# Reading an antibody interface on a CheY-like protein

Our target was a CheY-like chemotaxis protein from Flavobacteriales. The site we examined combined helical surface with neighbouring loops, and the binder was an antibody Fv. Every structure and binding effect described here came from computational prediction, and none was measured.

The target sequence: MSYHRILQIDDDSDDCELFLEALEAVSTVNYTAIYNPIEALRKLLQKEIEPDIIFLDLNMPIMSGIEFLTEIKKDIKLREIPIIIYSTSQLEDIIREAKEYGAQDFISKPNNFNELKNILKQYVVAD

The starting design: VH: QVQLVQSGAEVKKPGASVKVSCKAFGYTFIDYTMHWVRQAPGQGLEWVGWIYPELDIINYAQKFQGRVTMTRDTSISTAYMELSRLRSDDTAVYYCARLDNDDNPLDIWGQGTMVTVSS VL: DIQMTQSPSSVSASVGDRVTIACRASESIGSYLNWYQQRPGKAPQLLIYAASSLQSGVPSRFSGSGSGTDFTLTINSLQPEDFATYYCQQARQVPYTFGGGTKLEIK

Here is the predicted structure of the unmutated complex.
């Protein structure tokens, strides 16, 4: 399924800028970055933003990605949005935990820009 | 003017509970997480937890899990922290503090509420 | 939990001196490091956020530096009002944790 409204939740603005740069190189979809997971939850619940896919960091200040997953899955509508973990972690226990909490997939942040572009092509350029 | 005003000092017996209030002025109360931090006499600072008033989401430090309850009343812009089954080592000044939504510092602090637990 | 180690625990200095306070995190916290000043009998006040950014209204004689695990608060040309206790605090993840404090006393 090809997605058109991308939300990235990640406290690292450099990671968000790199993600957007790679995304723009492969697609012309709608992109929103939110650095604060509490703000993201509020905007999602109030329908200020309506993504069709979320890329979610795990290690964030005030609220971890796992805690975010827990909160978003309580809402009947929001829990249907695919959530892809996009994290520096490669640990199998962390990957398993994220999927148990309802993440659809887990992507370890790649070391290079071309790899990131190839990963993103799987979500946005099928047409 | 942005400020946080806390309830007055409390003296309690071991085993009792205490509820501290924190009223917000000069900003939109529900937009920011409210944190609670305590300081035993002559000691450093210890984070207790936070509440996000708009959505009633809470996060407690593990040490306080099961004894602390954080609530709020959005109609009067007030957050509460209740600590139960008090013991003498809960004697401390309890601060509320607002977390800034950017960069995450505790940028506004209440004046503190002294809670003394003694037999 | 991320442990914050602060040194020295106390320092005596004179008005006009330059003082440096160190803070070390037990694991990388990037730039998620805040500094607070606490005067006797008062609530803490934010000085520095994001390791090096000066809070509005804080005098420019205060500065912060570092990233990762090692951080420094520097006070240039101490003033009488600077004699207080200083705390570092990591904001990388909950539970938020503070350094043990550095008491700055007048010599």
């Amino acid at each position: 399924m090809s997605y058109h409204r991308i939300l990235q939740i990640d406290d690292d603005s450099d990671d968000c800028e790199l993600f957007l740069e790679a995304l723009e190189a492969v697609s012309t979809v709608n992109y929103t970055a939110i650095y604060n997971p509490i703000e993201a939850l509020r905007k999602l619940l109030q329908k200020e933003i309506e993504p069709d896919i979320i890329f979610l960091d795990l290690n964030m200040p005030i609220m971890s990605g796992i805690e975010f997953l827990t909160e978003i899955k309580k809402d009947i509508k929001l829990r249907e949005i695919p959530i892809i973990i996009y994290s520096t972690s490669q640990l199998e226990d962390i990957i398993r935990e994220a999927k148990e909490y309802g993440a659809q997939d887990f992507i370890s942040k790649p070391n290079n820009f071309n790899e990131l572009k190839n990963i993103l092509k799987q979500y946005v350029v099928a047409d | 003017q942005v400020q946080l005003v806390q309830s007055g000092a409390e003296v309690k017996k071991p085993g009792a509970s205490v509820k501290v209030s924190c009223k917000a002025f000069g900003y939109t109360f529900i937009d920011y997480t409210m944190h609670w931090v305590r300081q035993a006499p002559g000691q450093g600072l210890e984070w207790v937890g936070w509440i996000y008033p708009e959505l009633d989401i809470i996060n407690y430090a593990q040490k306080f899990q099961g004894r602390v309850t954080m609530t709020r009343d959005t109609s009067i812009s007030t957050a509460y922290m209740e600590l139960s089954r008090l013991r003498s080592d809960d004697t401390a000044v309890y601060y509320c503090a607002r977390l800034d939504n950017d960069d995450n510092p505790l940028d506004i602090w209440g004046q503190g509420t002294m809670v003394t637990v003694s037999s | 939990d991320i442990q914050m180690t602060q040194s020295p625990s106390s320092v005596s200095a004179s008005v006009g001196d330059r003082v440096t306070i160190a803070c070390r995190a037990s694991e990388s916290i990037g730039s998620y490091l805040n500094w607070y000043q606490q005067r006797p009998g008062k609530a803490p006040q934010l000085l520095i956020y994001a390791a090096s950014s000066l809070q509005s209204g804080v005098p420019s004689r205060f500065s912060g530096s570092g990233s990762g695990t090692d951080f420094t608060l520097t006070i240039n040309s101490l003033q009488p009002e600077d004699f207080a206790t200083y705390y570092c605090q990591q904001a990388r993840q909950v539970p938020y944790t503070f350094g043990g404090g550095t008491k700055l006393e007048i010599k």

Numbering runs sequentially along each chain, not by an antibody scheme. Binder residues always carry VH or VL, and all others belong to the target. We compared each variant with the best design so far, called the parent.

## 1. VH Y52P/VH N101D/VL R92L

We began with three edits together. VH Tyr52 had rested against target Ile38, and the VH Asn101 backbone had hydrogen-bonded to Asn36. VL Arg92 had formed a salt bridge with Asp11 and lain against Asn59, hydrogen-bonding to its backbone.

The combination was expected to hurt badly. No reliable binding pose emerged, and we could not assign blame to any one edit.

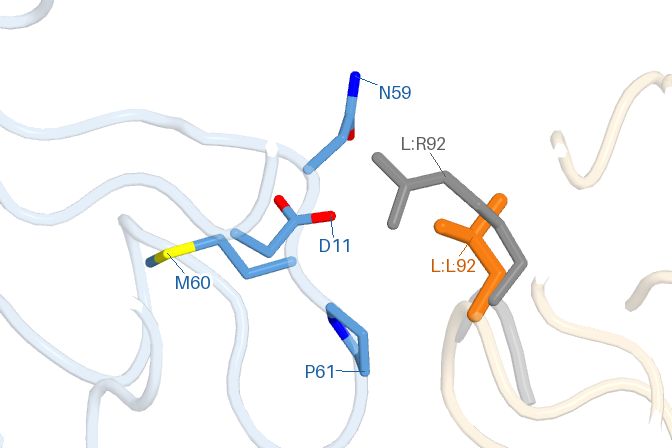
VL R92L is laid onto the parent's pose, with the old side chain gray, the new one orange, and target Asp11, Asn59, Met60 and Pro61 blue. These views use one predicted model apiece and draw its polar contacts as dashes; the text follows the consensus of the predictions, so the two can differ.

## 2. VH H35W

VH His35, in CDR-H1, had only grazed target Ile62. With tryptophan there, the modelled interface deteriorated sharply. The antibody could not be placed with confidence, perhaps because the larger ring had no room.

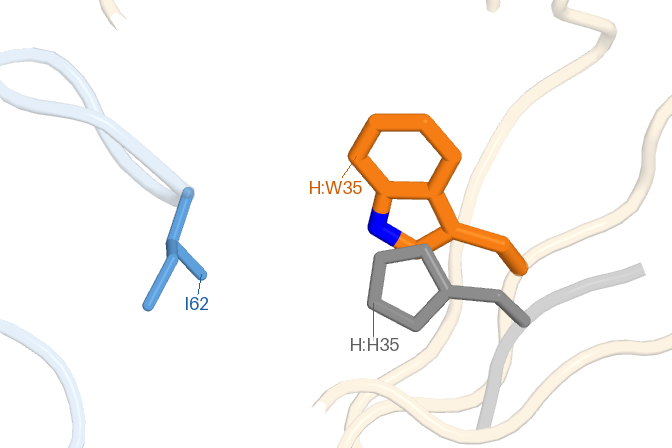
VH H35W is shown beside target Ile62.

## 3. VH L99W

In CDR-H3, VH Leu99 had packed against that same Ile62. Replacing it with tryptophan was expected to hurt greatly, and left the pose uncertain. Both side chains are hydrophobic, so size or shape was the likelier problem.

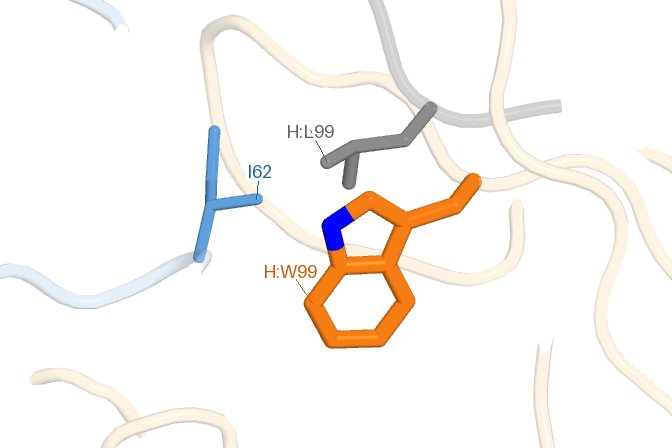
VH L99W appears with target Ile62.

## 4. VH T33W/VL R92M

VH Thr33 had also touched Ile62, while VL Arg92 had engaged Asp11 and Asn59. A large deterioration of the modelled interface followed these edits, with no dependable pose. Crowding by tryptophan, loss of arginine's polar contacts, or both could have been responsible.

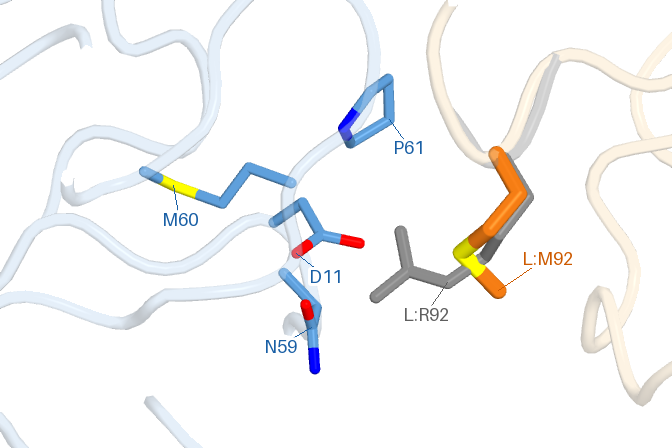
VL R92M is overlaid on the parent's pose near target Asp11, Asn59, Met60 and Pro61.

## 5. VH I57H

VH Ile57, in CDR-H2, had leaned on target Met63 and Glu71. Histidine was expected to hurt severely, so the starting design remained the parent. No convincing complex was predicted; a flat, polar ring may have been a poor substitute for a branched hydrocarbon.

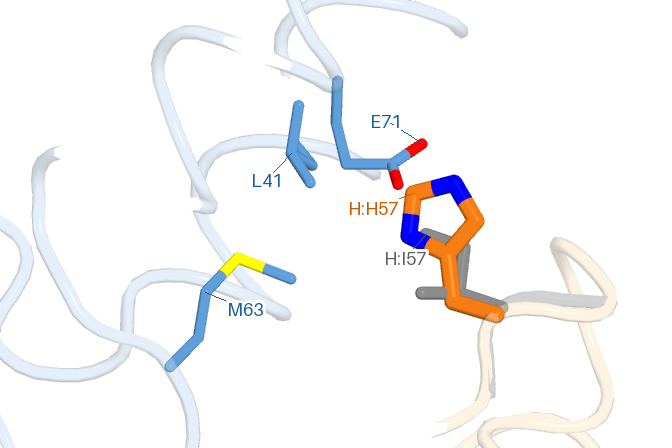
VH I57H is drawn among target Leu41, Met63 and Glu71.

## 6. VL G30R

VL Gly30, in CDR-L1, had made no lasting contact with the target. With arginine, the modelled interface improved, and this variant became the parent.

VL Arg30 formed a salt bridge with Asp11 and lay against Asp12, while VH Trp50 gained contact with Met63. A long, positive side chain probably suited this acidic loop, which glycine could not reach.

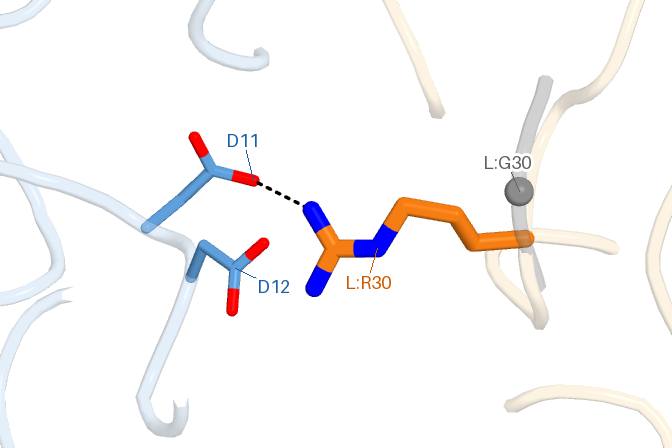
VL G30R is shown with target Asp11 and Asp12.

## 7. VL R92I

Here VL Arg92, the CDR-L3 partner of Asp11 and Asn59, changed alone. The modelled interface deteriorated greatly.

VL Ile92 merely brushed Met60 and Pro61, and the pose shifted. VH Thr33 lost Ile62, VH Trp50 lost Met63, and VH Asn101 lost its bond to Asn36. Arginine's reach and polar contacts apparently helped position the whole antibody.

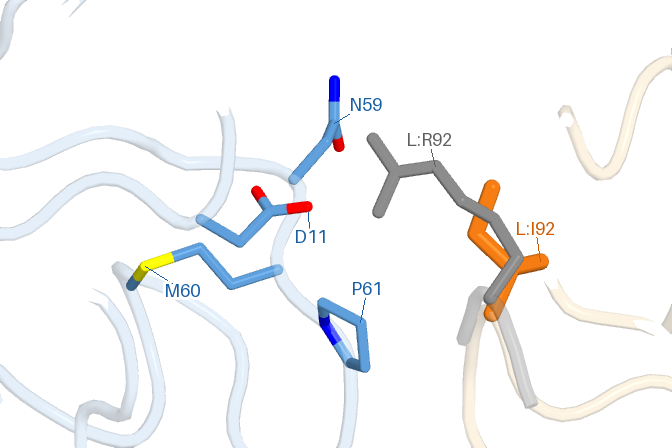
VL R92I appears near target Asp11, Asn59, Met60 and Pro61.

## 8. VH N104F/VL Q93L

VH Asn104 in CDR-H3 had scarcely reached Pro61, and VL Gln93 in CDR-L3 had only skimmed Met60. Together, the edits were expected to help, and both were carried forward.

VH Phe104 settled against Asn36 and Pro61, and VL Leu93 against target Asn59, although VH Trp50 lost Met63. Fuller packing probably explained the gain, since aromatic rings sit well against proline, but this comparison could not divide the credit.

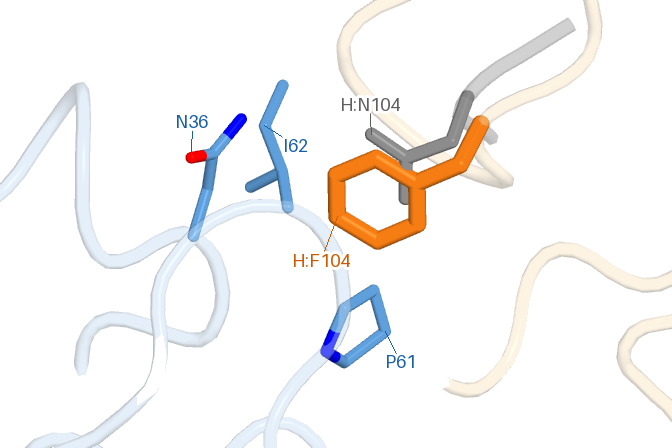
VH N104F is drawn with target Asn36, Pro61 and Ile62.

## 9. VH I57G/VL Y32F

In this parent, VH Ile57 had rested on Glu71, while VL Tyr32 in CDR-L1 had hydrogen-bonded to Asp11 and touched Pro61. The pair of edits was expected to hurt badly, and yielded no trustworthy pose. Glycine removed a packing side chain and phenylalanine removed a hydroxyl; either loss might have mattered.

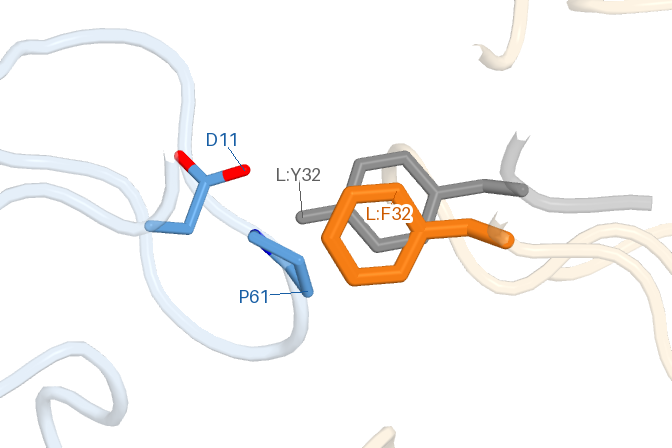
VL Y32F is shown beside target Asp11 and Pro61.

## 10. VL R92A/VL Y96W

Both edits fell in CDR-L3. VL Arg92, by now without its salt bridge, had still held target Asn59, and VL Tyr96 had hydrogen-bonded to the Ile62 backbone. The modelled interface deteriorated.

VL Ala92 hardly reached Met60 and Pro61, and VL Trp96 packed against Ile62 without the bond. VH Trp50 regained Met63, but VH Thr33 lost Ile62 and VL Arg30 lost its packing on Asp12. The new packing seemingly did not repay these losses.

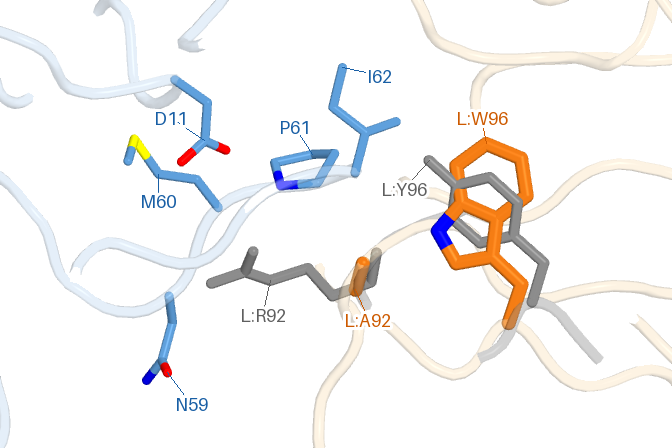
VL R92A/VL Y96W appears with target Asp11, Asn59, Met60, Pro61 and Ile62.

## 11. VH Y32H/VH N59M/VL V94M

VH Tyr32 in CDR-H1 had lacked a stable target contact, VH Asn59 in CDR-H2 had hydrogen-bonded to Glu67, and VL Val94 in CDR-L3 had touched Ile62. These edits improved the modelled interface and gave us a new parent.

VH His32 remained unengaged, VH Met59 lay against Glu67, and VL Met94 kept the Ile62 contact. VL Tyr96 lost its bond to the Ile62 backbone. Flexible methionines may have fitted well enough to offset the lost hydrogen bonds, though no edit was tested alone.

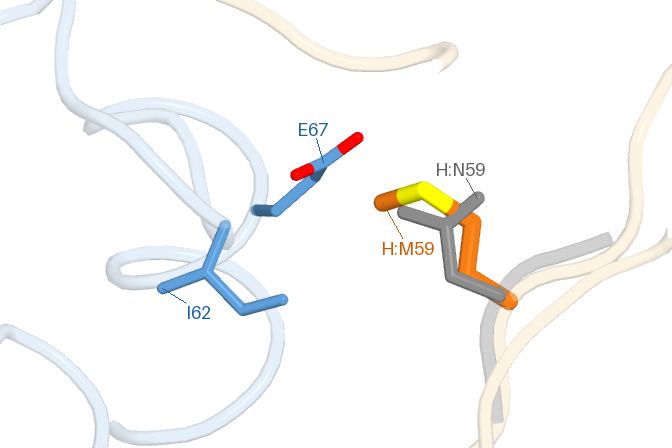
VH N59M is shown near target Ile62 and Glu67.

## 12. VH W50S/VH N101H

VH Trp50, in CDR-H2, had covered Ile38 and Ile62 and hydrogen-bonded to the Ile62 backbone. VH Asn101, in CDR-H3, had bonded through its own backbone to Asn36. This variant was expected to hurt greatly.

VH Ser50 made no persistent contact. VH His101 bonded to Asn36 and touched Ile38, and VH Ile57 picked up Met63. Losing the large indole ring was the likelier cause, although the histidine could have contributed.

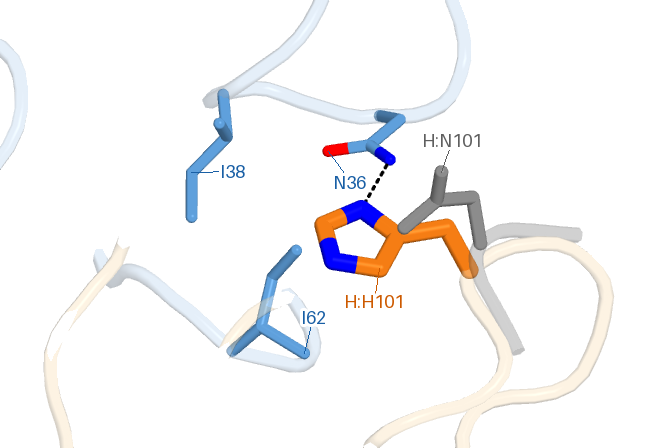
VH N101H is drawn with target Asn36, Ile38 and Ile62.

## 13. VL R92W

VL Arg92 had lain along target Asn59 and bonded to its backbone. With tryptophan in its place, the modelled interface deteriorated.

VL Trp92 packed against Asn59 and Pro61, and VH Ile57 gained Leu41, but the hydrogen bond disappeared. As with alanine and isoleucine, the replacement apparently could not supply what arginine's polar tip had provided.

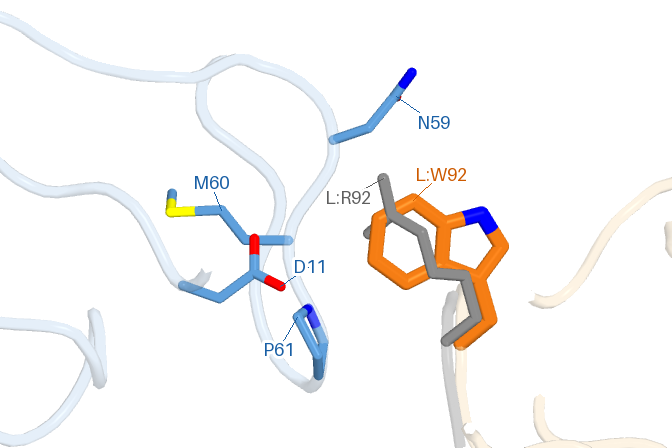
VL R92W appears beside target Asp11, Asn59, Met60 and Pro61.

## 14. VL L93S

VL Leu93 had rested against target Asn59. Serine left the modelled interface about as good as before, and we kept the parent. VL Ser93 only grazed Met60, so the leucine's packing seemed dispensable. That suggested, without proving it, that VH Phe104 had mattered more in variant 8.

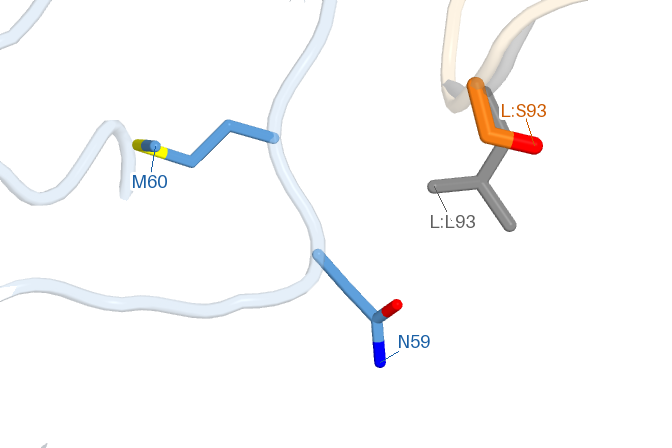
VL L93S is shown with target Asn59 and Met60.

## 15. VH N101D/VH L106F/VL A51V

The VH Asn101 backbone had bonded to Asn36, whereas VH Leu106 in CDR-H3 and VL Ala51 in CDR-L2 had made no consistent target contact. The combination was expected to hurt.

VH Asp101 kept the bond, the other two positions stayed unengaged, and VL Tyr96 even recovered its bond to the Ile62 backbone. The contacts did not explain this result.

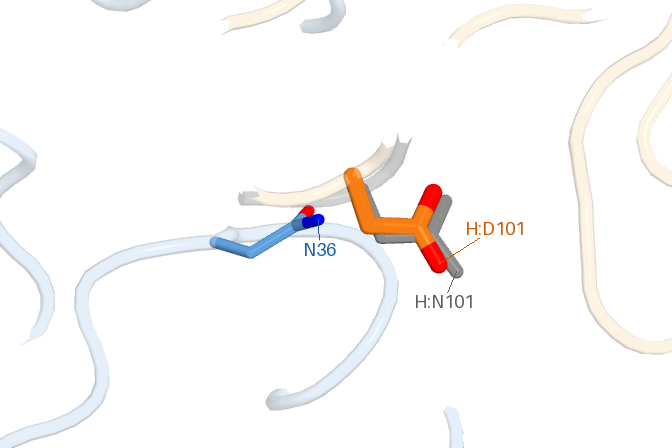
VH N101D is drawn beside target Asn36.

## 16. VH F104Y

VH Phe104 had packed against Asn36, Pro61 and, in this parent, Ile62. Tyrosine was expected to make little difference, and the parent stayed. VH Tyr104 touched the same residues, suggesting that the ring did the work and the hydroxyl was simply tolerated.

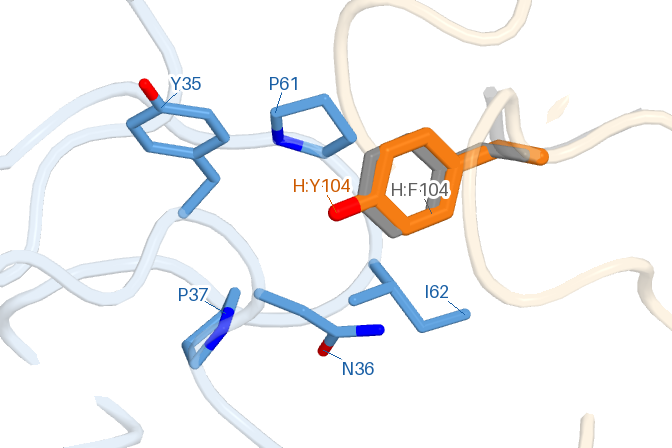
VH F104Y appears among target Tyr35, Asn36, Pro37, Pro61 and Ile62.

## What this target wanted

The best design overall was variant 11, carrying VH Y32H/N59M/N104F and VL G30R/Q93L/V94M. Its modelled interface was confidently placed and greatly improved over the start.

Its sequence: VH: QVQLVQSGAEVKKPGASVKVSCKAFGYTFIDHTMHWVRQAPGQGLEWVGWIYPELDIIMYAQKFQGRVTMTRDTSISTAYMELSRLRSDDTAVYYCARLDNDDFPLDIWGQGTMVTVSS VL: DIQMTQSPSSVSASVGDRVTIACRASESIRSYLNWYQQRPGKAPQLLIYAASSLQSGVPSRFSGSGSGTDFTLTINSLQPEDFATYYCQQARLMPYTFGGGTKLEIK

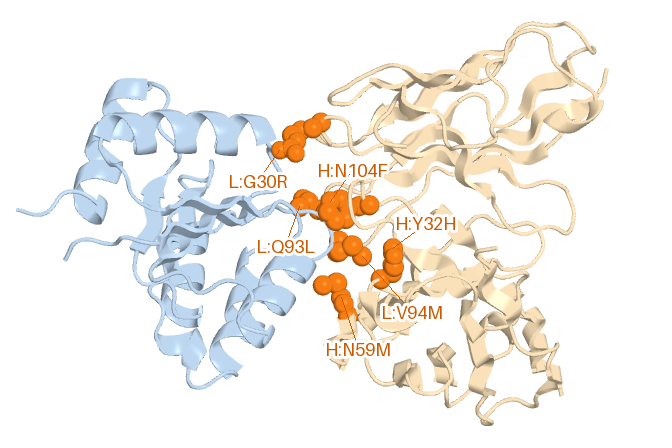
The whole final complex shows the target in pale blue, the binder in pale orange, and the side chains that differ from the start as orange spheres.

So what did the predictions favor? First, they favored a fitted hydrophobic surface around target Pro61 and Ile62, built from VH Trp50, VH Leu99, VL Met94 and either phenylalanine or tyrosine at VH 104. Beside it, the VH Asn101 backbone bonded to Asn36.

Second, they favored polar partners for the neighbouring loops: VL Arg30 forming salt bridges with Asp11 and Asp12, VL Tyr32 bonding to Asp11, and VL Arg92 reaching the backbone of target Asn59.

Along the helices, the preferred design relied mostly on packing, with VH Tyr52 on Ile38, VH Leu55 on Leu41 and Leu45, VH Ile57 on Glu71 and VH Met59 on Glu67. VH Glu54 lay against Arg42 and hydrogen-bonded to Gln46.

The predictions argued against tryptophan at VH 35 or VH 99, histidine at VH 57, every tested replacement of VL Arg92 and, less directly, shrinking VH Trp50. They favored adding contacts where the antibody had hardly reached the target, while leaving the surroundings of Ile62 uncrowded.